A single tyrosine on one of the target's helices is our landmark, because side chains from two binder helices and the loop between them gather around it. The target is a UPF0033 domain-containing protein from the Asgard group, and the binder is a three-helix miniprotein of 65 residues.

Here is the target: MKMTGEKAVIAKELDCMGWECYQINLSLRIEVKTIHPGEILKFVTDNPKADEKIFKWCQTNKQELFLSDFKNGKYYYYIKRLS

And here is our starting design: PNFEELLEEFLREFQARMEEMEEEKPSDDEAIDEVLERTFREFAREKSEPGERELLARIYRLIFL

Predicted starting complex, target first:
């Protein structure tokens, strides 16, 4: 039986609560390279500037912002490594 | 030192530099890049052991490329 519609695999999850933008930026550039292409780096933060910065970061670094969510004051990002 | 030890040392230097700033820390990607590149350049100048040059190149590729 062939598997159709393969689910995205979350290879790493980072807790970035309380982090400033520079800390998140640095962690993303390092950690995205520690997972395989096609895998997801998930992280959570309470930094209200995250939406703008993460969207731009993904565009600049040619990665995919697979999913984002905001719940209970927390921002959740799922970044799929493309390269 | 091995790669991970040298990388951790660089990251500590960058973090310390950011914590010493009197002004609001950069939040823009380009400004963060500028501080990272300057920190790396100064950090690399202080490393002279034969094996360190190759490790520094690996750190550069990880952080900037």
């Amino acid at each position: 039986m062939k598997m159709t519609g393969e689910k995205a695999v979350i290879a790493k999850e980072l807790d970035c609560m309380g982090w400033e933008c520079y800390q998140i930026n640095l962690s993303l550039r390092i950690e995205v390279k520690t997972i395989h292409p096609g895998e997801i780096l998930k992280f959570v933060t309470d930094n209200p500037k995250a939406d703008e910065k993460i969207f731009k970061w993904c565009q600049t670094n040619k990665q995919e912002l697979f999913l984002s969510d905001f719940k209970n004051g927390k921002y959740y990002y799922y970044i799929k490594r493309l390269s | 030192p091995n790669f991970e030890e040298l990388l951790e040392e660089f990251l500590r230097e960058f973090q310390a530099r950011m914590e010493e700033m009197e002004e609001e820390k950069p939040s823009d990607d380009e400004a963060i890049d500028e501080v990272l590149e300057r920190t790396f350049r100064e950090f690399a100048r202080e490393k002279s052991e034969p094996g360190e040059r190759e490790l520094l190149a690996r750190i550069y590729r990880l952080i900037f490329l």

Every structure here is modeled, and every verdict on binding is predicted from those models, not measured.

Our landmark is Tyr22. Near it, the target offers hydrophobic Leu26 and Ile30, polar Asn25, and positively charged Arg29 and Lys33, with Lys49, Lys53 and Lys56 to one side. We compare each mutant with the working design, the best so far, and every swap is in the binder.

## Mutant 1: L62E, I63M

We begin in helix 3, where Leu62 rests against target Ile30 and Lys33, and Ile63 also touches Ile30. Predicted affinity following L62E and I63M turns out far lower. Met63 keeps the old contacts, but Glu62 loses the packing and a backbone hydrogen bond to target Lys33. A charge probably suits this hydrophobic spot poorly, though we cannot separate the swaps.

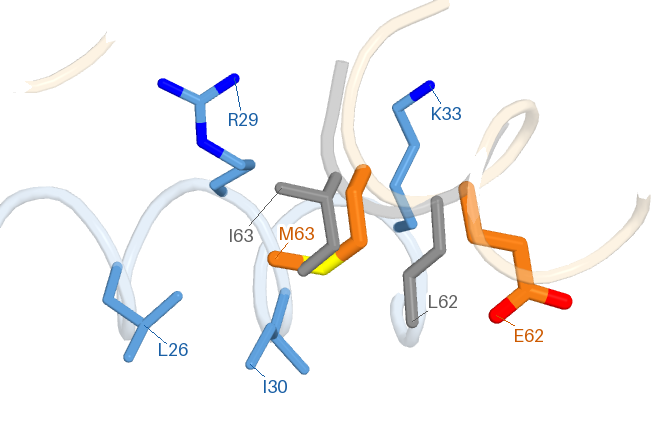
I63M and L62E are shown with old side chains in gray, new ones in orange, and target Leu26, Arg29, Ile30 and Lys33 in blue. Throughout, dashed lines are the polar contacts of just the one model drawn; the text counts only contacts that most of the models share.

## Mutant 2: F14M, L65I

Phe14, in helix 1, lies against target Tyr22 and Leu26, while terminal Leu65 grazes target Lys33. When F14M and L65I enter the working design, predicted binding declines. Ile65 remains peripheral, and Met14 only brushes Leu26, suggesting that a flexible chain covers this patch less well than a ring.

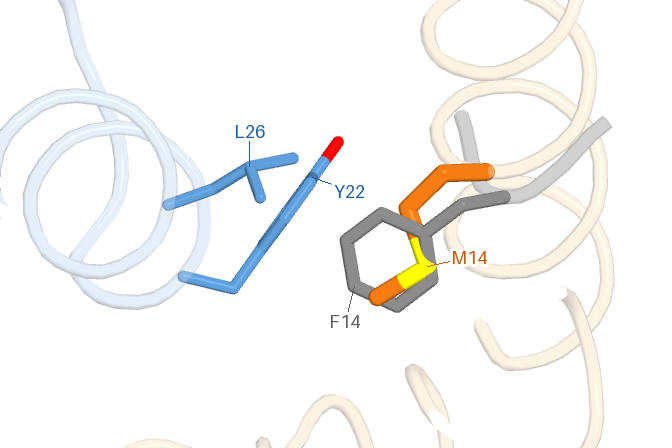
F14M is shown beside target Tyr22 and Leu26.

## Mutant 3: E30M, L36I, L62F

In helix 2, Glu30 forms a salt bridge with target Lys56, and Leu36 touches target Leu26 and Arg29; Leu62 meets target Ile30 and Lys33. In this model, E30M, L36I and L62F appear to leave the binder much worse at binding. Phe62 preserves its contacts, but the bridge disappears and Ile36 no longer reaches Arg29. Either loss could contribute, as could the added bulk.

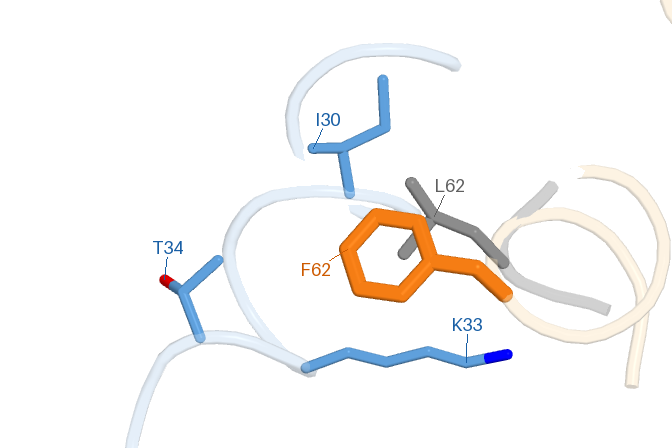
L62F appears with target Ile30, Lys33 and Thr34.

## Mutant 4: Q15T

Gln15, in helix 1, leans on target Tyr22 and hydrogen-bonds to it. Carrying Q15T, the binder is about unchanged in predicted binding, so we keep the working design. Thr15 hardly reaches the tyrosine, which suggests that glutamine's hydrogen bond is worth little.

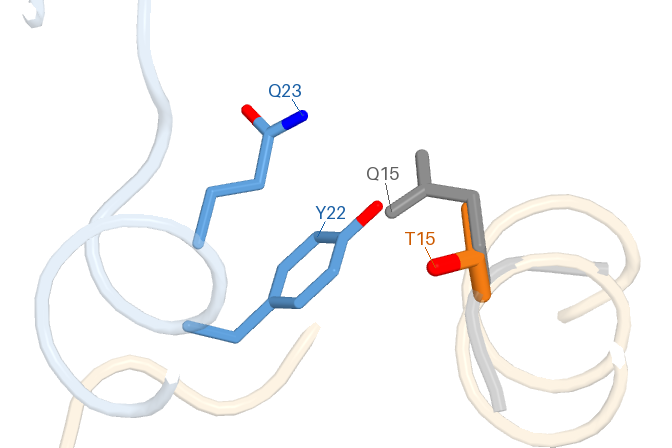
Q15T is shown with target Tyr22 and Gln23.

## Mutant 5: E19D, I32N, L36Q

Glu19, in helix 1, skims target Tyr22. From helix 2, Ile32 contacts target Tyr22 and Asn25, and Leu36 target Leu26 and Arg29. Computed affinity following E19D, I32N and L36Q turns out far lower. The model cannot place this binder confidently, so we have no contacts to read. Plausibly, two polar amides make poor substitutes for the hydrophobic face of helix 2.

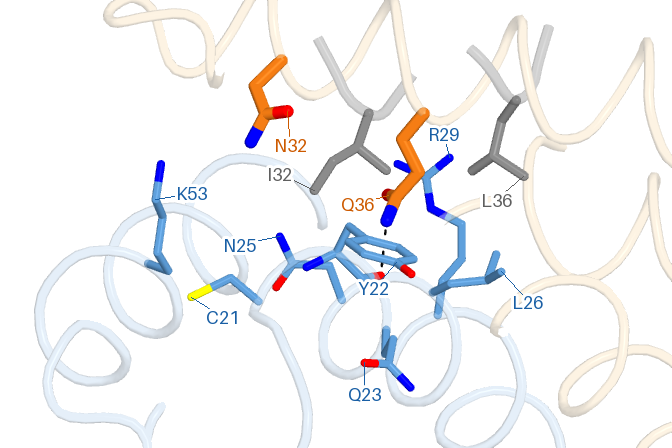
L36Q and I32N appear with target Cys21, Tyr22, Gln23, Asn25, Leu26, Arg29 and Lys53.

## Mutant 6: M18F

Met18, in helix 1, also nestles against target Tyr22. When we introduce M18F, predicted binding declines sharply. Phe18 still touches the tyrosine, but Gln15 loses its hydrogen bond and binder Glu24 its salt bridge to target Lys49. Perhaps a rigid ring disturbs a fit that flexible methionine allows.

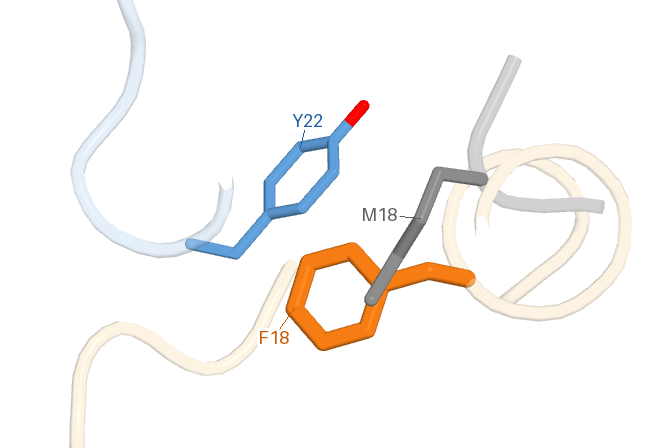
M18F is shown beside target Tyr22.

## Mutant 7: Q15K, F64Y

We return to Gln15, on target Tyr22, along with Phe64 in helix 3, which grazes target Arg29. In this model, Q15K and F64Y appear to weaken binding greatly. Lys15 scarcely meets Tyr22, and Tyr64 only brushes target Arg29 and Lys33. Threonine gives up the same contacts harmlessly, so contacts alone don't explain this result.

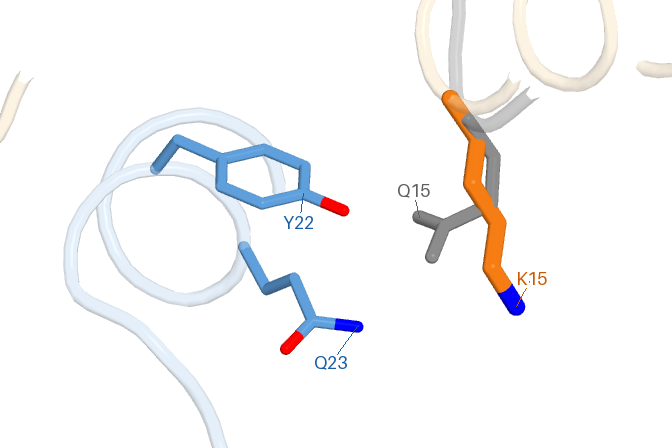
Q15K appears with target Tyr22 and Gln23.

## Mutant 8: L11F

Leu11, in helix 1, sits against target Leu26 and Ile30. Carrying L11F, the binder is impaired in predicted binding relative to the working design. Phe11 keeps both partners, and only Gln15's apparently dispensable hydrogen bond goes. The ring may be too bulky, but the contacts don't settle it.

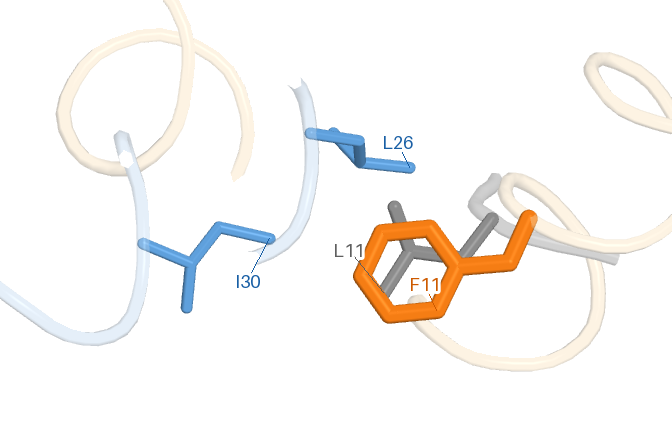
L11F is shown with target Leu26 and Ile30.

## Mutant 9: Q15Y

Now Gln15, whose only partner is target Tyr22, becomes tyrosine. Predicted affinity following Q15Y turns out higher, and this becomes the working design. Tyr15 spreads across target Tyr22, Gln23 and Leu26. That broader packing seems to outweigh losing the hydrogen bond, Glu24's bridge to target Lys49, and Ile63's contact with target Ile30.

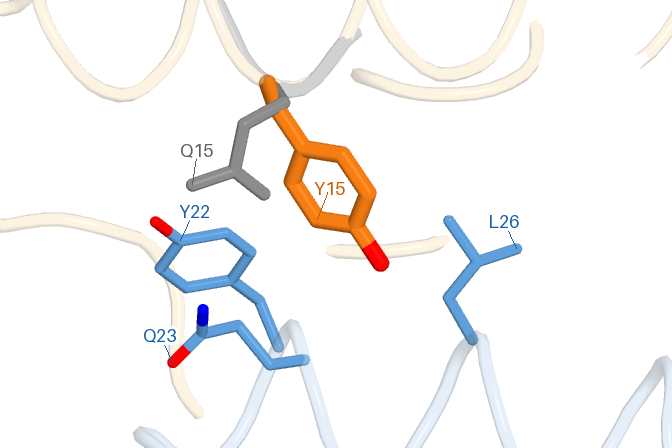
Q15Y appears with target Tyr22, Gln23 and Leu26.

## Mutant 10: Y15L, I32T, R61Q

Alongside that Tyr15 patch, Ile32 touches target Tyr22 and Asn25, and Arg61, in helix 3, makes a backbone hydrogen bond to target Lys33. When Y15L, I32T and R61Q enter the working design, modeled binding declines steeply. Leu15 and Thr32 retain only Tyr22, and Gln61 loses the bond. The thinner contact at all three sites may add up.

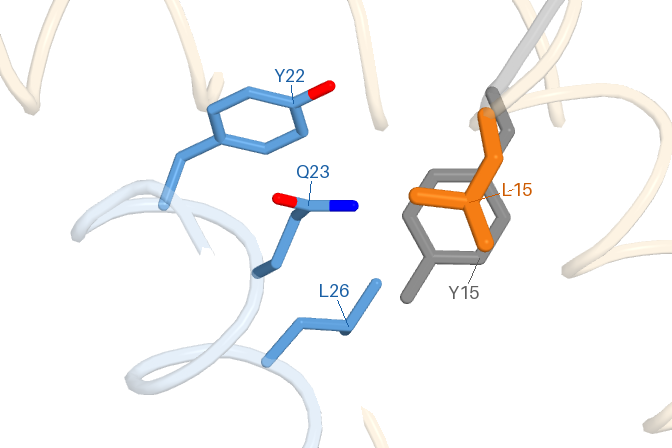
Y15L is shown with target Tyr22, Gln23 and Leu26.

## Mutant 11: Y15A, E30F

Tyr15 covers target Tyr22, Gln23 and Leu26, while Glu30 pairs with target Lys56. In this model, Y15A and E30F appear to leave a far weaker binder. Ala15 hardly reaches Tyr22, and Phe30 finds no lasting partner. Lost packing and a lost charge pair are both likely costs.

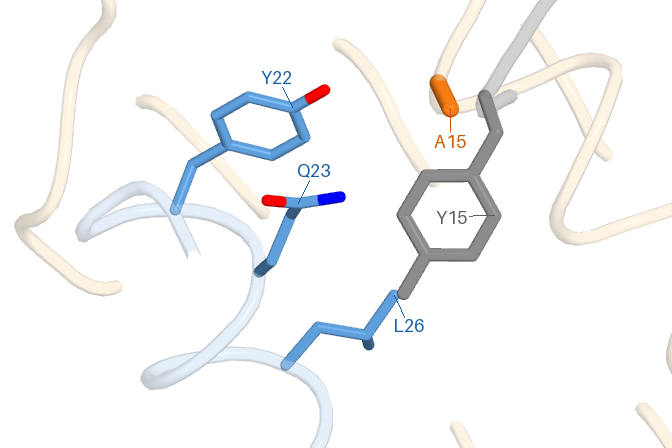
Y15A appears beside target Tyr22, Gln23 and Leu26.

## Mutant 12: L11P, M18Q, D33E

Leu11 touches target Leu26 and Ile30, Met18 touches target Tyr22, and Asp33, in helix 2, pairs with target Arg29. Carrying L11P, M18Q and D33E, the binder is severely impaired in predicted binding. Glu33 keeps the salt bridge, but the binder shifts: Pro11 meets target Ile30 and Glu31, Gln18 moves to target Trp19, and Phe14 and Tyr15 leave Tyr22. Proline, lacking a backbone amide hydrogen, may distort helix 1, though it isn't tested alone.

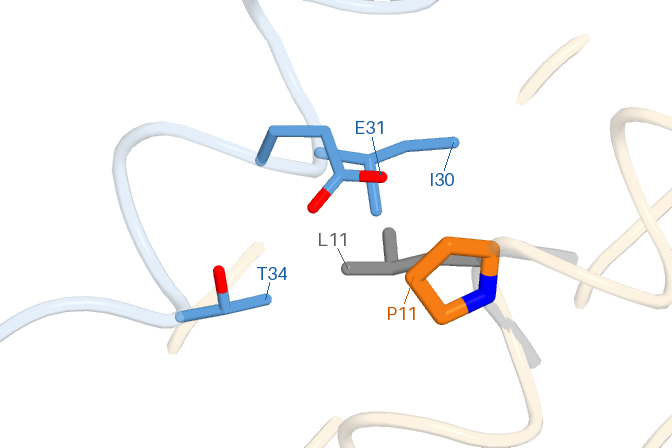
L11P is shown with target Ile30, Glu31 and Thr34, the old binder laid onto the new pose.

## Mutant 13: L11T, D29E

Again we have Leu11, on target Leu26 and Ile30, now with Asp29 in helix 2, which hydrogen-bonds to target Asn25. Computed affinity following L11T and D29E turns out higher, and we carry both forward. Glu29 keeps that bond and adds a salt bridge to target Arg29, plausibly through its longer reach. Thr11 retains Leu26, binder Leu7 picks up Ile30, and Ile63 gains contact with Leu26 as Tyr15 loses it. The credit belongs to the pair.

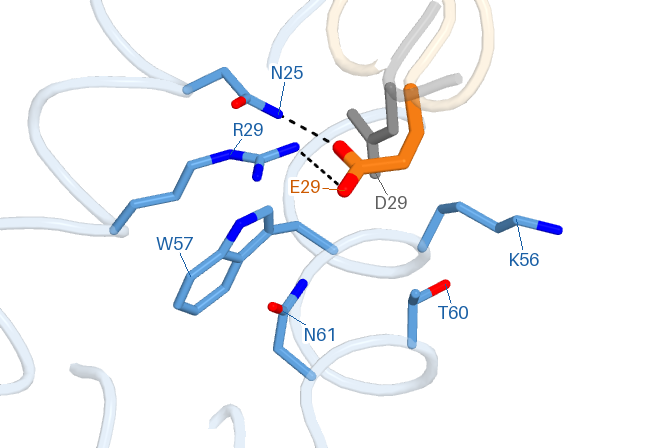
D29E appears with target Asn25, Arg29, Lys56, Trp57, Thr60 and Asn61.

## Mutant 14: I63W, F64W

In helix 3, Ile63 touches target Leu26 and makes a backbone hydrogen bond to target Arg29, which Phe64 grazes. When we introduce I63W and F64W, predicted binding falls a long way. No reliable arrangement of the complex emerges. Two tryptophans may simply be more than this space can hold.

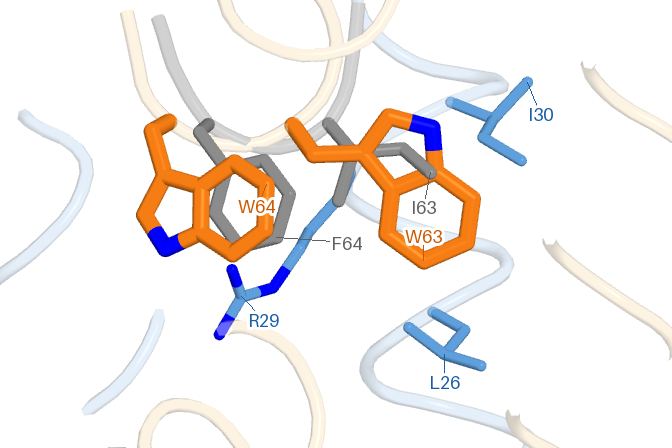
I63W and F64W are shown with target Leu26, Arg29 and Ile30.

## Mutant 15: L7F

Leu7, early in helix 1, now rests on target Ile30. In this model, L7F appears to leave the binder worse at binding. Phe7 keeps Ile30, and Glu29 gains a hydrogen bond to target Asn61, but Thr11 loses target Leu26 and Leu65 loses a backbone hydrogen bond to target Lys33. The larger ring perhaps nudges the binder out of its close fit.

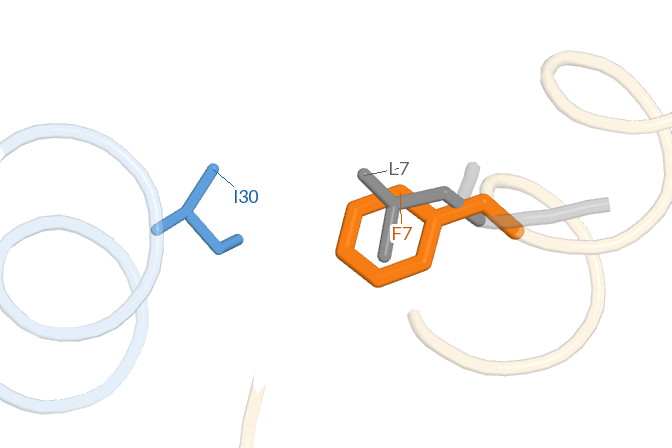
L7F appears beside target Ile30.

## Mutant 16: E29A, R61M, I63V

Glu29 engages target Asn25 and Arg29, Arg61 bonds to target Lys33, and Ile63 meets target Leu26 and Arg29. Carrying E29A, R61M and I63V, the binder is greatly impaired in predicted binding. Val63 keeps its contacts, but Ala29 makes neither polar interaction, and both Met61 and Leu62 lack the backbone bonds to Lys33. Losing polar anchors on two helices is the likely cost.

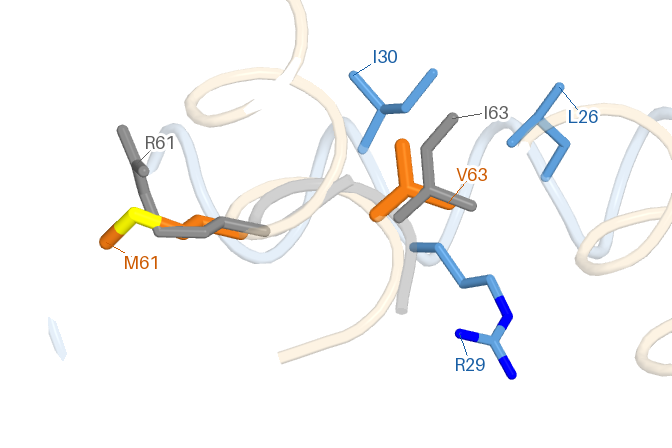
I63V and R61M are shown with target Leu26, Arg29 and Ile30.

## Mutant 17: K25P, S27D, A31G

In the binder's first loop, Lys25 touches target Tyr22 and Ser27 touches target Cys21; Ala31, in helix 2, has no regular partner. Predicted affinity following K25P, S27D and A31G turns out higher, and we keep all three. Pro25 stays on Tyr22, and Gly31 remains unengaged. Asp27 retains Cys21 and adds salt bridges to target Lys49 and Lys53, plus packing and a backbone hydrogen bond with Lys53. Charge matching is an attractive explanation, and proline may steady the loop, but no swap is isolated.

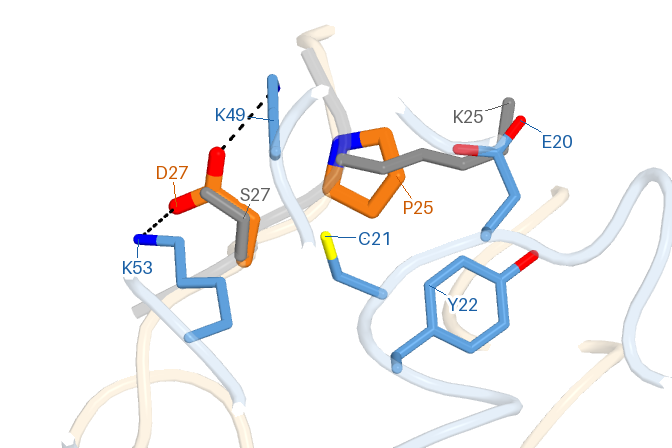
S27D and K25P appear with target Glu20, Cys21, Tyr22, Lys49 and Lys53.

## The design and its target

Our best design overall is mutant 17, which carries L11T, Q15Y, K25P, S27D, D29E and A31G. It is predicted to bind far better than the start, with a confidently modeled interface.

Here is its sequence: PNFEELLEEFTREFYARMEEMEEEPPDDEEGIDEVLERTFREFAREKSEPGERELLARIYRLIFL

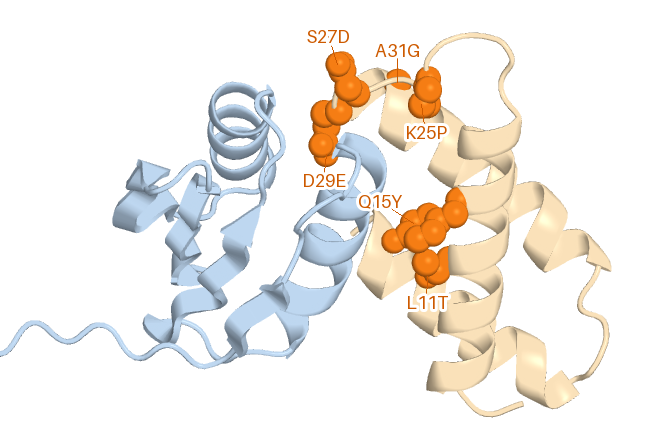
The whole final complex is shown with the target in pale blue, the binder in pale orange, and side chains that differ from the start as orange spheres.

So what does this target want? The predictions favor surrounding its Tyr22 with aromatic rings at binder positions 14 and 15, flexible methionine at 18, and nonpolar Pro25 and Ile32. Over its Leu26 and Ile30, they favor moderately sized side chains: the binder's Leu7, Thr11, Leu36, Leu62 and Ile63.

Around that core, they favor acids, with binder Asp27 facing target Lys49 and Lys53, and binder Glu29 and Asp33 facing target Arg29. Binder positions 61 to 63 supply backbone hydrogen bonds to target Arg29 and Lys33.

The clearest thing to avoid is phenylalanine at binder position 7, 11 or 18, since each lowers predicted binding on its own. Combined swaps also caution against proline within helix 1, polar residues at 32 and 36, a charge at 62, and paired tryptophans at 63 and 64. Overall, the predictions favor a snug hydrophobic center, with acids placed to reach the target's positive rim.